Biochemist: The target is HypA, the hydrogenase maturation factor, from Clostridia. Both sequences are numbered from one.
Target, HypA: MHELALAQQLLQVVEQTARANRLKNVVEIKIVVGEMMAVVPEALEFSFQVISQNTVAQGAKLVIEEQQALNACPQCQETYPWLEYGYRCPSCSHLGGKIIQGRDFYIDYIEGDEASSDKS
Starting binder: VPELLLRVVGAEARKERVPAPGSPGRLRPHARVTFEPTDDPDEARRSLRAALRFLARAFRRLQ

Predicted starting complex, target first:
């Protein structure tokens, strides 16, 4: 369910981008998924392959980069892995902190073949 | 557990032509769209629609 909703949003951006650039097909899509999003890459890939059938993105390779979640201590400015330490700084034990990466999901690019275009 | 909803918090567009042997028409539009979780379904829908309109406009200017 959750990966399907992500795949649907991804497809909307991919289709709009392909239309805006007159791509006749999409061969590759690069995304970066933050560790805190808890996305299973294989499930997202499967969901996307299913919903992208009969679209310009059919058969496109989905390249998924997982991005480590990092916390930054406001007291000592050390960065540390969120997955291992949560919100407690391993250097000074300060509770709290600010997530500086790995909480979001982004599309980096799509890649495709341009349709043949006559001068407008 | 609530269904994961995403709002768009950023969108960037740029375009580069990728050299590929035998495929001189290969493009790599950079439609960098950043999402973050939300619990507001209206915000999720509005922000996505806004991002799609932005990308359409931005890529037209890059053509």
């Amino acid at each position: 369910m959750h990966e399907l909703a992500l795949a649907q949003q991804l497809l909307q951006v991919v289709e709009q981008t392909a239309r805006a650039n007159r791509l006749k097909n999409v061969v590759e899509i690069k995304i970066v998924v933050g560790e805190m999003m808890a996305v299973v890459p294989e499930a997202l890939e499967f969901s996307f392959q299913v919903i992208s059938q009969n679209t310009v993105a059919q058969g496109a390779k989905l390249v998924i980069e997982e991005q480590q979640a990092l916390n930054a201590c406001p007291q000592c400015q050390e960065t540390y892995p969120w997955l291992e330490y949560g919100y407690r700084c391993p250097s000074c034990s300060h509770l709290g902190g600010k997530i500086i990466q790995g909480r979001d999901f982004y599309i980096d690019y799509i890649e495709g073949d341009e349709a043949s275009s006559d001068k407008s | 557990v609530p269904e994961l909803l995403l709002r768009v918090v950023g969108a960037e567009a740029r375009k580069e032509r990728v050299p590929a042997p035998g495929s001189p028409g290969r493009l790599r539009p950079h439609a960098r769209v950043t999402f973050e979780p939300t619990d507001d379904p209206d915000e999720a829908r509005r922000s996505l629609r806004a991002a799609l309109r932005f990308l359409a406009r931005a890529f037209r200017r890059l053509q």
Every verdict on binding here rests on a computed prediction of the interface, and the structures are modelled too; none of it is measured.

Biochemist: The first mutant is A31M. Ala31 sits in a binder loop and packs against HypA's Thr17. Claim: this mutant is predicted to bind better than the starting design. Agree or disagree?

Structural biologist: Agree, it is predicted to bind better, so A31M is carried forward. Met31 still packs on the target's Thr17 and adds Ile107, Tyr109 and Ile110, with a backbone hydrogen bond to Asp108. The likely reason is size: a longer nonpolar side chain covers more of a largely nonpolar patch.

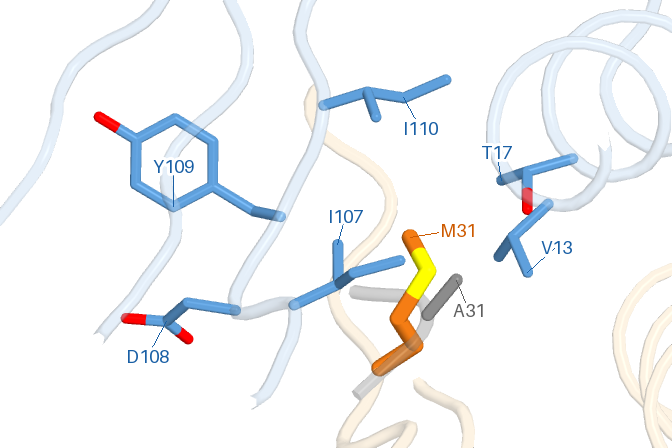
Close-up of A31M, with the old side chain in gray, the new one in orange and HypA residues including Thr17, Ile107 and Ile110 in blue. Dashes in these pictures mark polar contacts in a single prediction; the discussion ignores those that don't recur across predictions.

Biochemist: Next, R28V with F35N. Arg28, on the binder's third strand, packs on HypA's Tyr109 and Glu111 and forms a salt bridge with Glu111. Phe35, on the fourth strand, packs on Gln9, Phe105 and Ile107 and pairs backbone to backbone with Phe105. Is binding predicted to be impaired by the two replacements?

Structural biologist: Yes, severely impaired in the prediction, and the incumbent stays. The model no longer places this mutant reliably on HypA, so there are no new contacts to read. Valine cannot offer Glu111 a positive charge, and asparagine is a polar stand-in for an aromatic ring; either loss could contribute, and the pair cannot be separated.

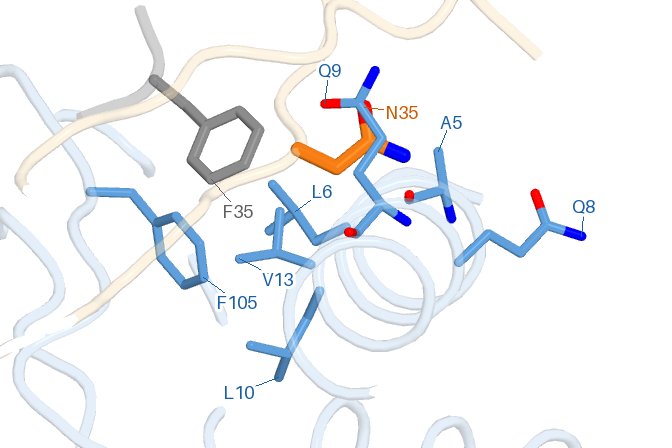
Close-up of F35N, laid onto the earlier design's pose, near HypA's Leu6, Gln9, Leu10 and Phe105.

Biochemist: A56R changes a helix residue that only grazes HypA's Gln16 and Ala20. My supervisor wants this checked: is the mutant predicted to be a better binder than the incumbent?

Structural biologist: No, the two are predicted to be about on par, and Ala56 stays for now. Arg56 packs more firmly on the target's Gln16, but it finds no acidic partner there, which may be why the extra contact buys little.

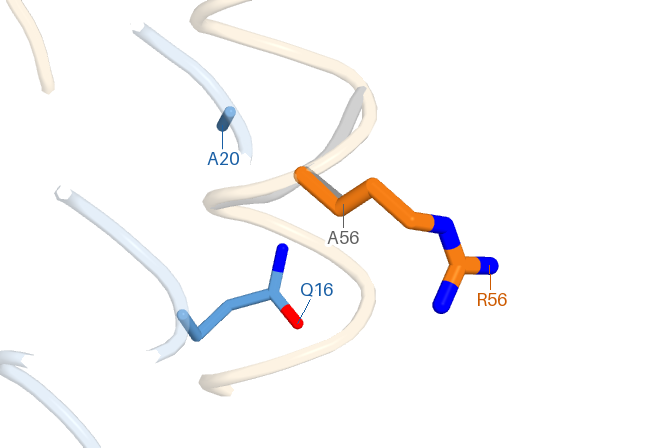
Close-up of A56R beside HypA's Gln16 and Ala20.

Biochemist: Now R28A with V33I. Arg28 has the Tyr109 and Glu111 contacts already described. Val33, on the fourth strand, packs on HypA's Val13 and Ile107 and shares a backbone pairing with Ile107. Claim: this mutant is predicted to out-bind the incumbent. Agree or disagree?

Structural biologist: Disagree; it is predicted to bind worse, and neither replacement is kept. The binder settles in a different pose, where Ala28 merely grazes HypA's Asp108 and Ile33 pairs with the backbone of Phe105 instead. Alanine has no charge to hold Glu111, which may contribute, but the shifted pose blurs the share of each replacement.

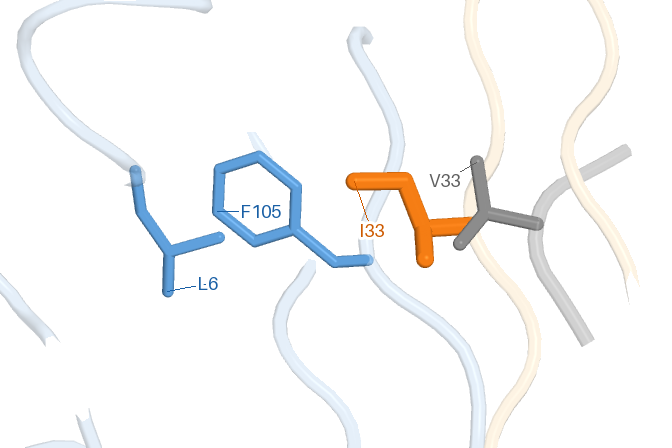
Close-up of V33I, with the old binder laid onto the new pose, near HypA's Leu6 and Phe105.

Biochemist: A44L with A56G alters the helix twice. Ala44 has no lasting contact with HypA, and Ala56 grazes Gln16 and Ala20. Is binding predicted to be impaired?

Structural biologist: Yes, heavily, and the incumbent is unchanged. Leu44 just brushes the target's Gln9, Gly56 touches what Ala56 touched, and the binder's Val18 loses its packing on Glu111. Those contacts are too minor to explain so large a drop. Glycine tends to loosen helices, which is one possible factor.

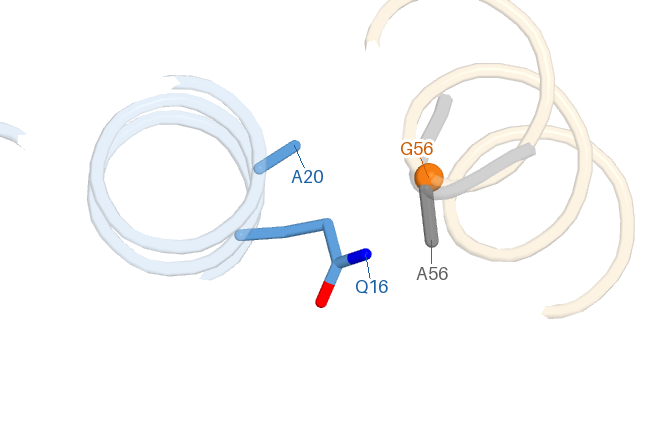
Close-up of A56G beside HypA's Gln16 and Ala20.

Biochemist: P29Y comes with D42A. Pro29, on the third strand, packs on HypA's Thr17, Asn21, Leu23 and Ile110 and pairs with the backbone of Ile110. Asp42, in the helix, has no steady contact. For my supervisor again: is this mutant predicted to be the better binder?

Structural biologist: Yes, it is predicted to be better, and both replacements join A31M in the incumbent. Tyr29 packs on the target's Asn21 and Leu23 and keeps the backbone pairing with Ile110; Ala42 still touches nothing steadily. Elsewhere, Leu4 gains packing on HypA's Leu6, while the binder's Leu6, Val18 and Leu27 each lose a contact. The contact list does not grow overall, so it leaves the gain unexplained.

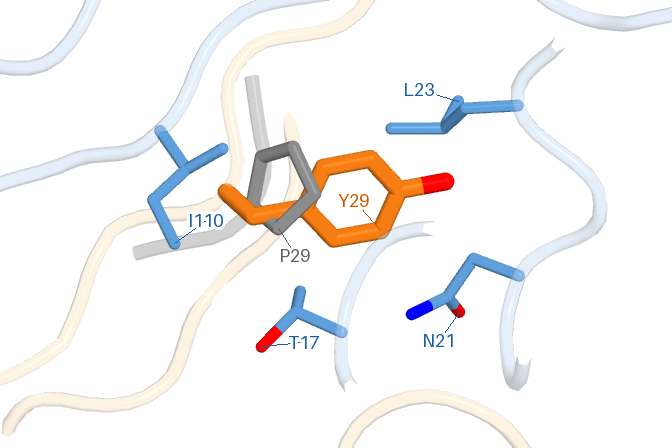
Close-up of P29Y near HypA's Thr17, Asn21, Leu23 and Ile110.

Biochemist: The next mutant is triple: M31L, R32K and L52F. Met31 packs on HypA's Ile107 and Ile110 and bonds through its backbone to Asp108. Arg32, in the same loop, packs on Tyr106, and Leu52, in the helix, on Val13 and Gln16. Claim: it is predicted to bind better than the incumbent. Agree or disagree?

Structural biologist: Disagree; it is predicted to bind far worse, and all three are dropped. Yet Leu31 and Lys32 keep their predecessors' contacts, Phe52 adds Gln12, and a few neighbouring residues gain packing. The contacts do not explain this result, and no single replacement can be blamed.

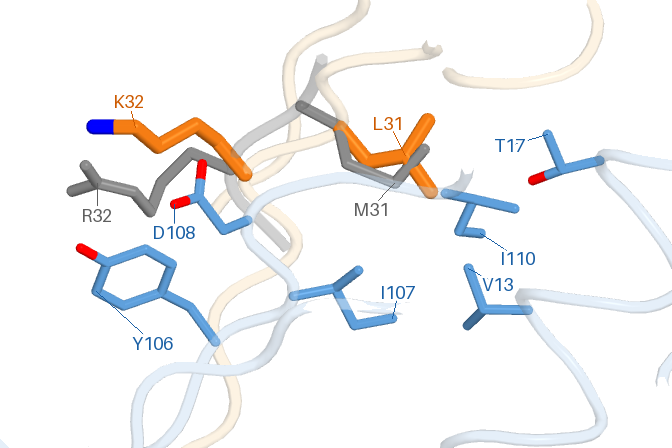
Close-up of M31L and R32K near HypA's Tyr106, Ile107, Asp108 and Ile110.

Biochemist: Take S23R with L27Q. Ser23, in a loop, barely reaches HypA's Asp113. Leu27, on the third strand, pairs with the backbone of Gly112 and packs on Glu114. Is binding predicted to be impaired?

Structural biologist: No, it is predicted to be preserved, at about the same level, so the incumbent stands. Arg23 packs on the target's Asp113 and forms a salt bridge with it, but also sits close to HypA's Lys24. Gln27 keeps both of Leu27's contacts. Attraction to the acid may be offset by repulsion from the lysine.

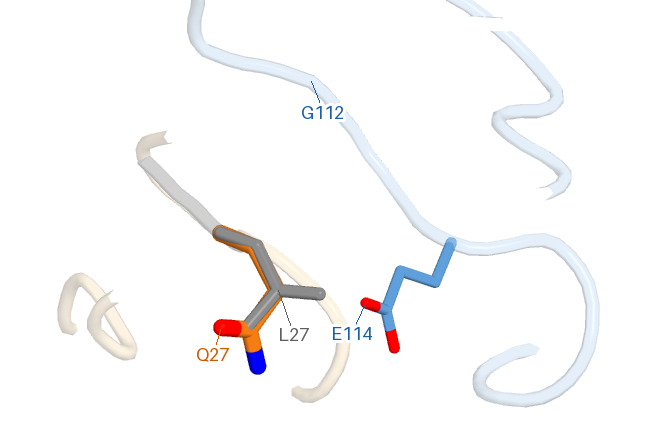
Close-up of L27Q beside HypA's Gly112 and Glu114.

Biochemist: L4M, F54R and A56R come together. Leu4, on the first strand, packs on HypA's Leu6 and Gln9. In the helix, Phe54 has no steady contact and Ala56 grazes Ala20. My supervisor asks whether this mutant is predicted to be better than the incumbent.

Structural biologist: Yes, it is the better binder by prediction, and all three are carried forward. Met4 now packs on the target's His2 and Met37, Arg54 touches nothing steadily, and Arg56 grazes Gln16. The binder's Leu6, Tyr29 and Val33 also gain packing, on Gln9, Thr17 and Val13. Methionine's long nonpolar chain suits Met37, a plausible contribution, though the credit belongs to the group. A56R made little difference alone in an earlier background.

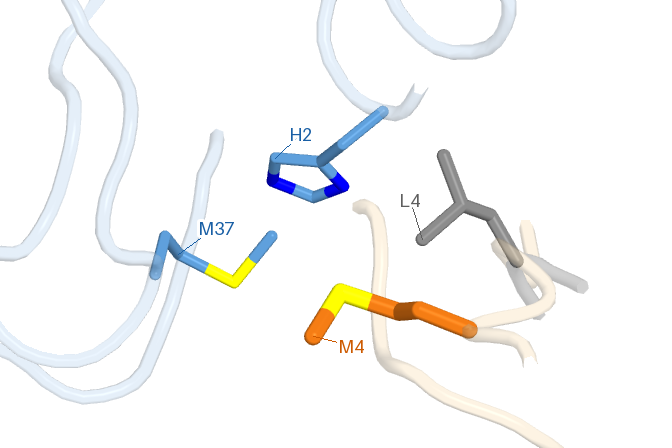
Close-up of L4M, with the old binder laid onto the new pose, near HypA's His2 and Met37.

Biochemist: Now R26Q, Y29S and F35W. Arg26, on the third strand, packs on HypA's Val27, Glu111, Gly112 and Asp113, with salt bridges to both acids. Tyr29 packs on Thr17, Asn21 and Leu23, hydrogen-bonds to Asn21 and pairs with Ile110. Phe35 packs on Gln9, Leu10, Phe105 and Ile107 and pairs with Phe105. Claim: the mutant is predicted to beat the incumbent. Agree or disagree?

Structural biologist: Disagree; it is predicted to be far worse, and the incumbent remains. The model cannot settle on a dependable placement, so the new side chains have no contacts worth reading. Glutamine gives up the charge that faced two acids, a likely part of the loss, but three changes at once hide their separate effects.

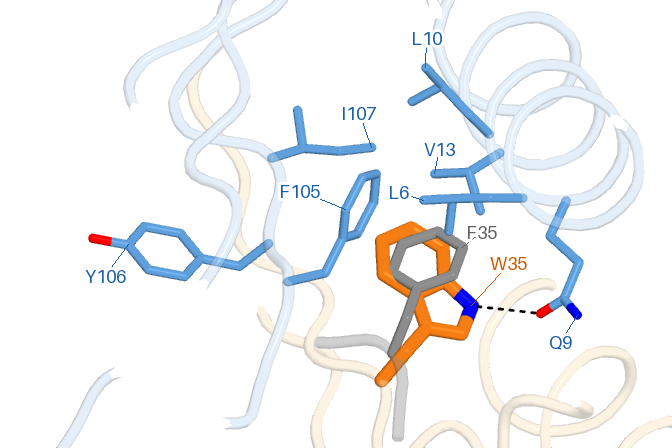
Close-up of F35W near HypA's Leu6, Gln9, Leu10, Phe105 and Ile107.

Biochemist: A11D with T34V: Ala11 lies in a loop without steady contact, and Thr34, on the fourth strand, packs on HypA's Tyr106. Is binding predicted to be impaired?

Structural biologist: Not at all; it is predicted to be enhanced, and both replacements are kept. Val34 packs on the target's Asp104 as well as Tyr106, while Asp11 still makes no steady contact. Met4 gains a hydrogen bond from its backbone to Gln9, and Leu48 packs on Gln12. Valine, less polar than threonine, may suit the tyrosine ring better, though A11D was not tested apart from it.

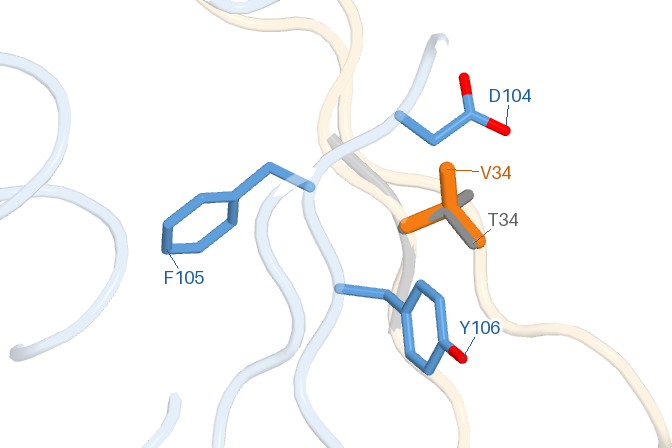
Close-up of T34V near HypA's Asp104, Phe105 and Tyr106.

Biochemist: L27I with F35Y is next. Leu27 pairs with HypA's Gly112 and packs on Glu114. Phe35 now packs on Leu6, Gln9, Leu10, Phe105 and Ile107 and keeps its pairing with Phe105. My supervisor's question stands: is this predicted to be the better binder?

Structural biologist: No, it is predicted to be the poorer one, and the incumbent holds. Ile27 keeps Leu27's contacts. Tyr35 gains a side-chain hydrogen bond to the backbone of the target's Gln9 but loses packing on Leu6 and Leu10. The binder's Met4 and Leu6 also lose contacts with Gln9. An added hydroxyl may sit poorly among nonpolar neighbours, if F35Y is the cause.

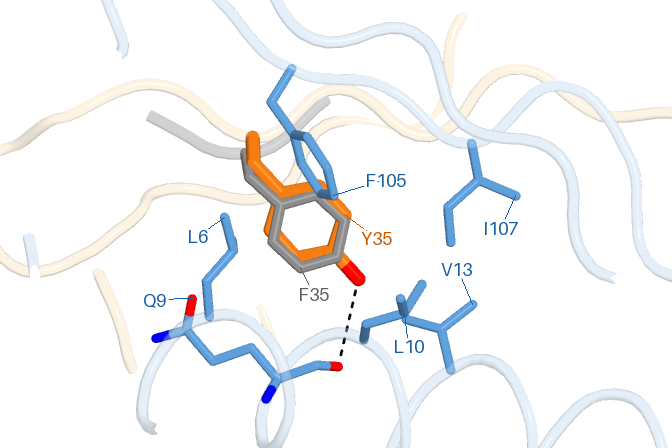
Close-up of F35Y near HypA's Leu6, Gln9, Leu10, Phe105 and Ile107.

Biochemist: R28K with Y29K puts two lysines side by side. Arg28 bridges HypA's Glu28 and Glu111 and packs on Tyr109 and Glu111; Tyr29 packs on Thr17, Asn21 and Leu23 and pairs with Ile110. Claim: the mutant is predicted to bind better than the incumbent. Agree or disagree?

Structural biologist: Disagree; the prediction is far worse, and neither is kept. Lys28 holds the salt bridge to the target's Glu111 but not the one to Glu28. Lys29 packs on and hydrogen-bonds to Asn21, losing Thr17 and Leu23 while keeping the backbone pairing. A charged side chain is probably a poor match for Leu23, though R28K may share the blame.

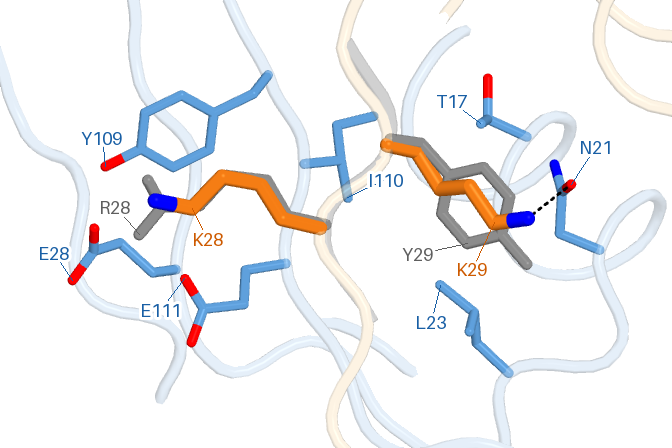
Close-up of Y29K and R28K near HypA's Asn21, Leu23, Glu28 and Glu111.

Biochemist: R26Q with R28K changes both arginines of the third strand. Arg26 bridges HypA's Glu111 and Asp113; Arg28 bridges Glu28 and Glu111. Is binding predicted to be impaired?

Structural biologist: Yes, greatly impaired by prediction, so both arginines stay. Gln26 hydrogen-bonds to the target's Asp113 and packs on its neighbours but loses Val27, and Lys28 keeps its packing on Tyr109 and Glu111. All four salt bridges are gone. Losing that charge pairing is the likely reason, although Met4, Leu6 and Phe59 also lose contacts.

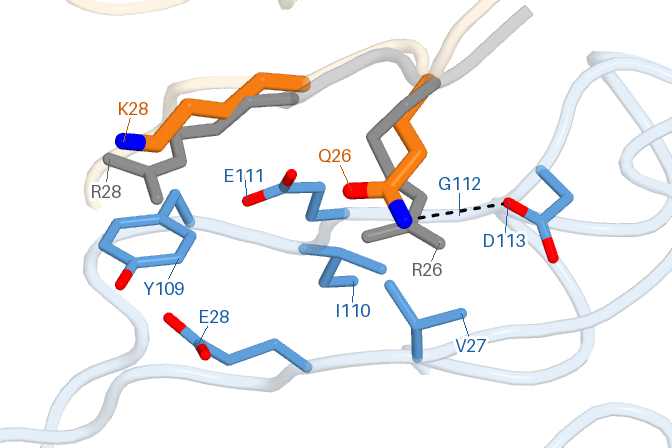
Close-up of R26Q and R28K near HypA's Glu28, Glu111, Gly112 and Asp113.

Biochemist: L48V is a single replacement in the helix, where Leu48 packs on HypA's Gln12. For my supervisor: is it predicted to improve on the incumbent?

Structural biologist: No, it is predicted to be a poorer binder, and Leu48 stays. Val48 only skims the target's Gln9 and Gln12, while the binder's Pro37 and Phe59 lose packing on Met37, Thr17 and Ala20. The shorter side chain probably reaches too little of HypA.

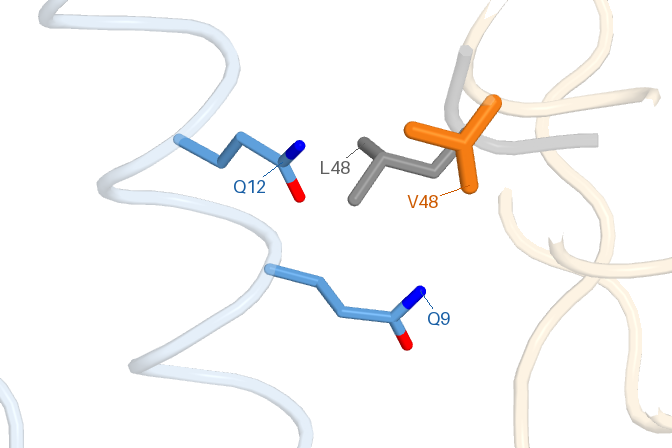
Close-up of L48V beside HypA's Gln9 and Gln12.

Biochemist: R26Y with F35L revisits two strand positions: Arg26, with its salt bridges to HypA's Glu111 and Asp113, and Phe35, packed among Leu6, Gln9, Leu10, Phe105 and Ile107. Claim: this mutant is predicted to be better than the incumbent. Agree or disagree?

Structural biologist: Disagree; it is predicted to be worse, and the incumbent is unchanged. Tyr26 packs on the same target residues and hydrogen-bonds to Glu111, but has no positive charge. Leu35 keeps the backbone pairing and packs only on Phe105. Smaller than phenylalanine and without its ring, leucine may fill this site less well; the two effects remain entangled.

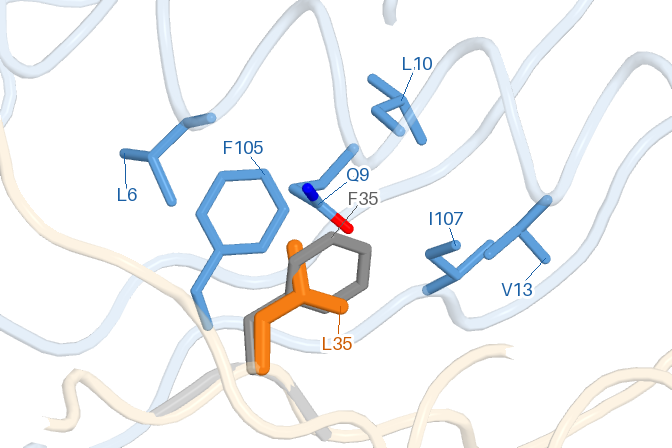
Close-up of F35L near HypA's Leu6, Gln9, Leu10, Phe105 and Ile107.

Biochemist: S23A with Y29L: Ser23 grazes HypA's Asp113, and Tyr29 packs on Thr17, Asn21 and Leu23 while pairing with Ile110. Is binding predicted to be impaired?

Structural biologist: No, it is predicted to be preserved, roughly level with the incumbent, which stays as it is. Ala23 still grazes Asp113. Leu29 packs on the target's Asn21 and Ile110 and keeps the backbone pairing; the binder's Leu27 gains Leu23, while Leu6 and Phe59 each lose a contact. A sizeable nonpolar side chain seems able to serve at position 29 without an aromatic ring.

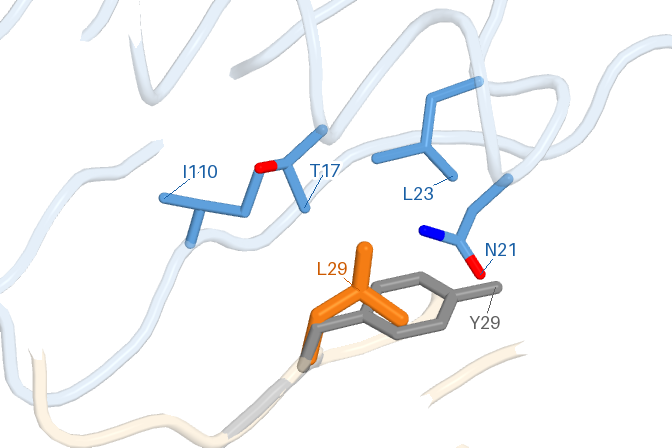
Close-up of Y29L near HypA's Thr17, Asn21, Leu23 and Ile110.

Biochemist: E3Q, Y29H and L52V come together. Glu3, in a loop, grazes HypA's Gln9; Tyr29 has the contacts just given; Leu52 packs on Val13 and Gln16. My supervisor asks: is this mutant predicted to be the better binder?

Structural biologist: No, it is predicted to be the poorer binder, and nothing is carried forward. Gln3 changes little, and His29 loses the target's Thr17 but keeps Asn21, Leu23 and the backbone pairing. Val52 keeps Gln16 but loses Val13, plausibly because it is smaller. Arg17's salt bridge to Glu114 disappears too, and the three replacements cannot be told apart.

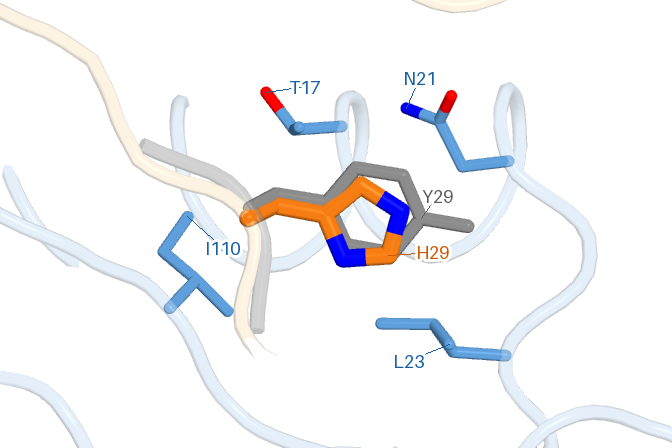
Close-up of Y29H near HypA's Thr17, Asn21, Leu23 and Ile110.

Biochemist: Which design is the overall best, and what does it carry?

Structural biologist: The incumbent after A11D and T34V. It carries L4M, A11D, P29Y, A31M, T34V, D42A, F54R and A56R, and is predicted to bind far better than the starting design.
Final binder: VPEMLLRVVGDEARKERVPAPGSPGRLRYHMRVVFEPTDDPAEARRSLRAALRRLRRAFRRLQ

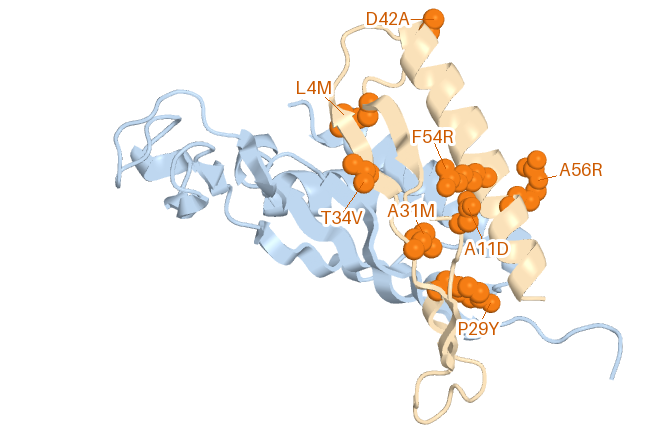
The whole final complex, with HypA in pale blue, the binder in pale orange and the side chains that differ from the start as orange spheres.

Biochemist: So what does HypA want from a binder?

Structural biologist: The predictions favor a strand that pairs with HypA's 105–112 stretch, with side chains matched to each neighbour. Positions 26 and 28 favor arginine, facing Glu28, Glu111 and Asp113. Every mutant that altered either one is predicted to be worse, and changing just those two together costs a great deal, though neither was tested alone.

Position 35 favors phenylalanine among Leu6, Leu10, Phe105 and Ile107: asparagine, tryptophan, tyrosine and leucine all appear in weaker predictions, always with companions. Position 31 favors methionine over alanine, the clearest single gain. Position 29 accepts tyrosine or leucine, while serine, lysine and histidine appear only in poorer combinations. Valine at 34 and methionine at 4 came in with improved groups, so their own shares are uncertain.

On the helix, leucine at 48 is favored over valine by a direct test. Leucine at 52 also looks sensible, since phenylalanine and valine both fall in weaker groups. Positions 23 and 27 look more forgiving: S23R with L27Q made little difference. At 56, arginine is tolerated, while glycine is best avoided, with the caution that it was tested only alongside A44L.

Above all, avoid removing positive charge opposite the acids, or placing polar or undersized side chains where HypA is nonpolar.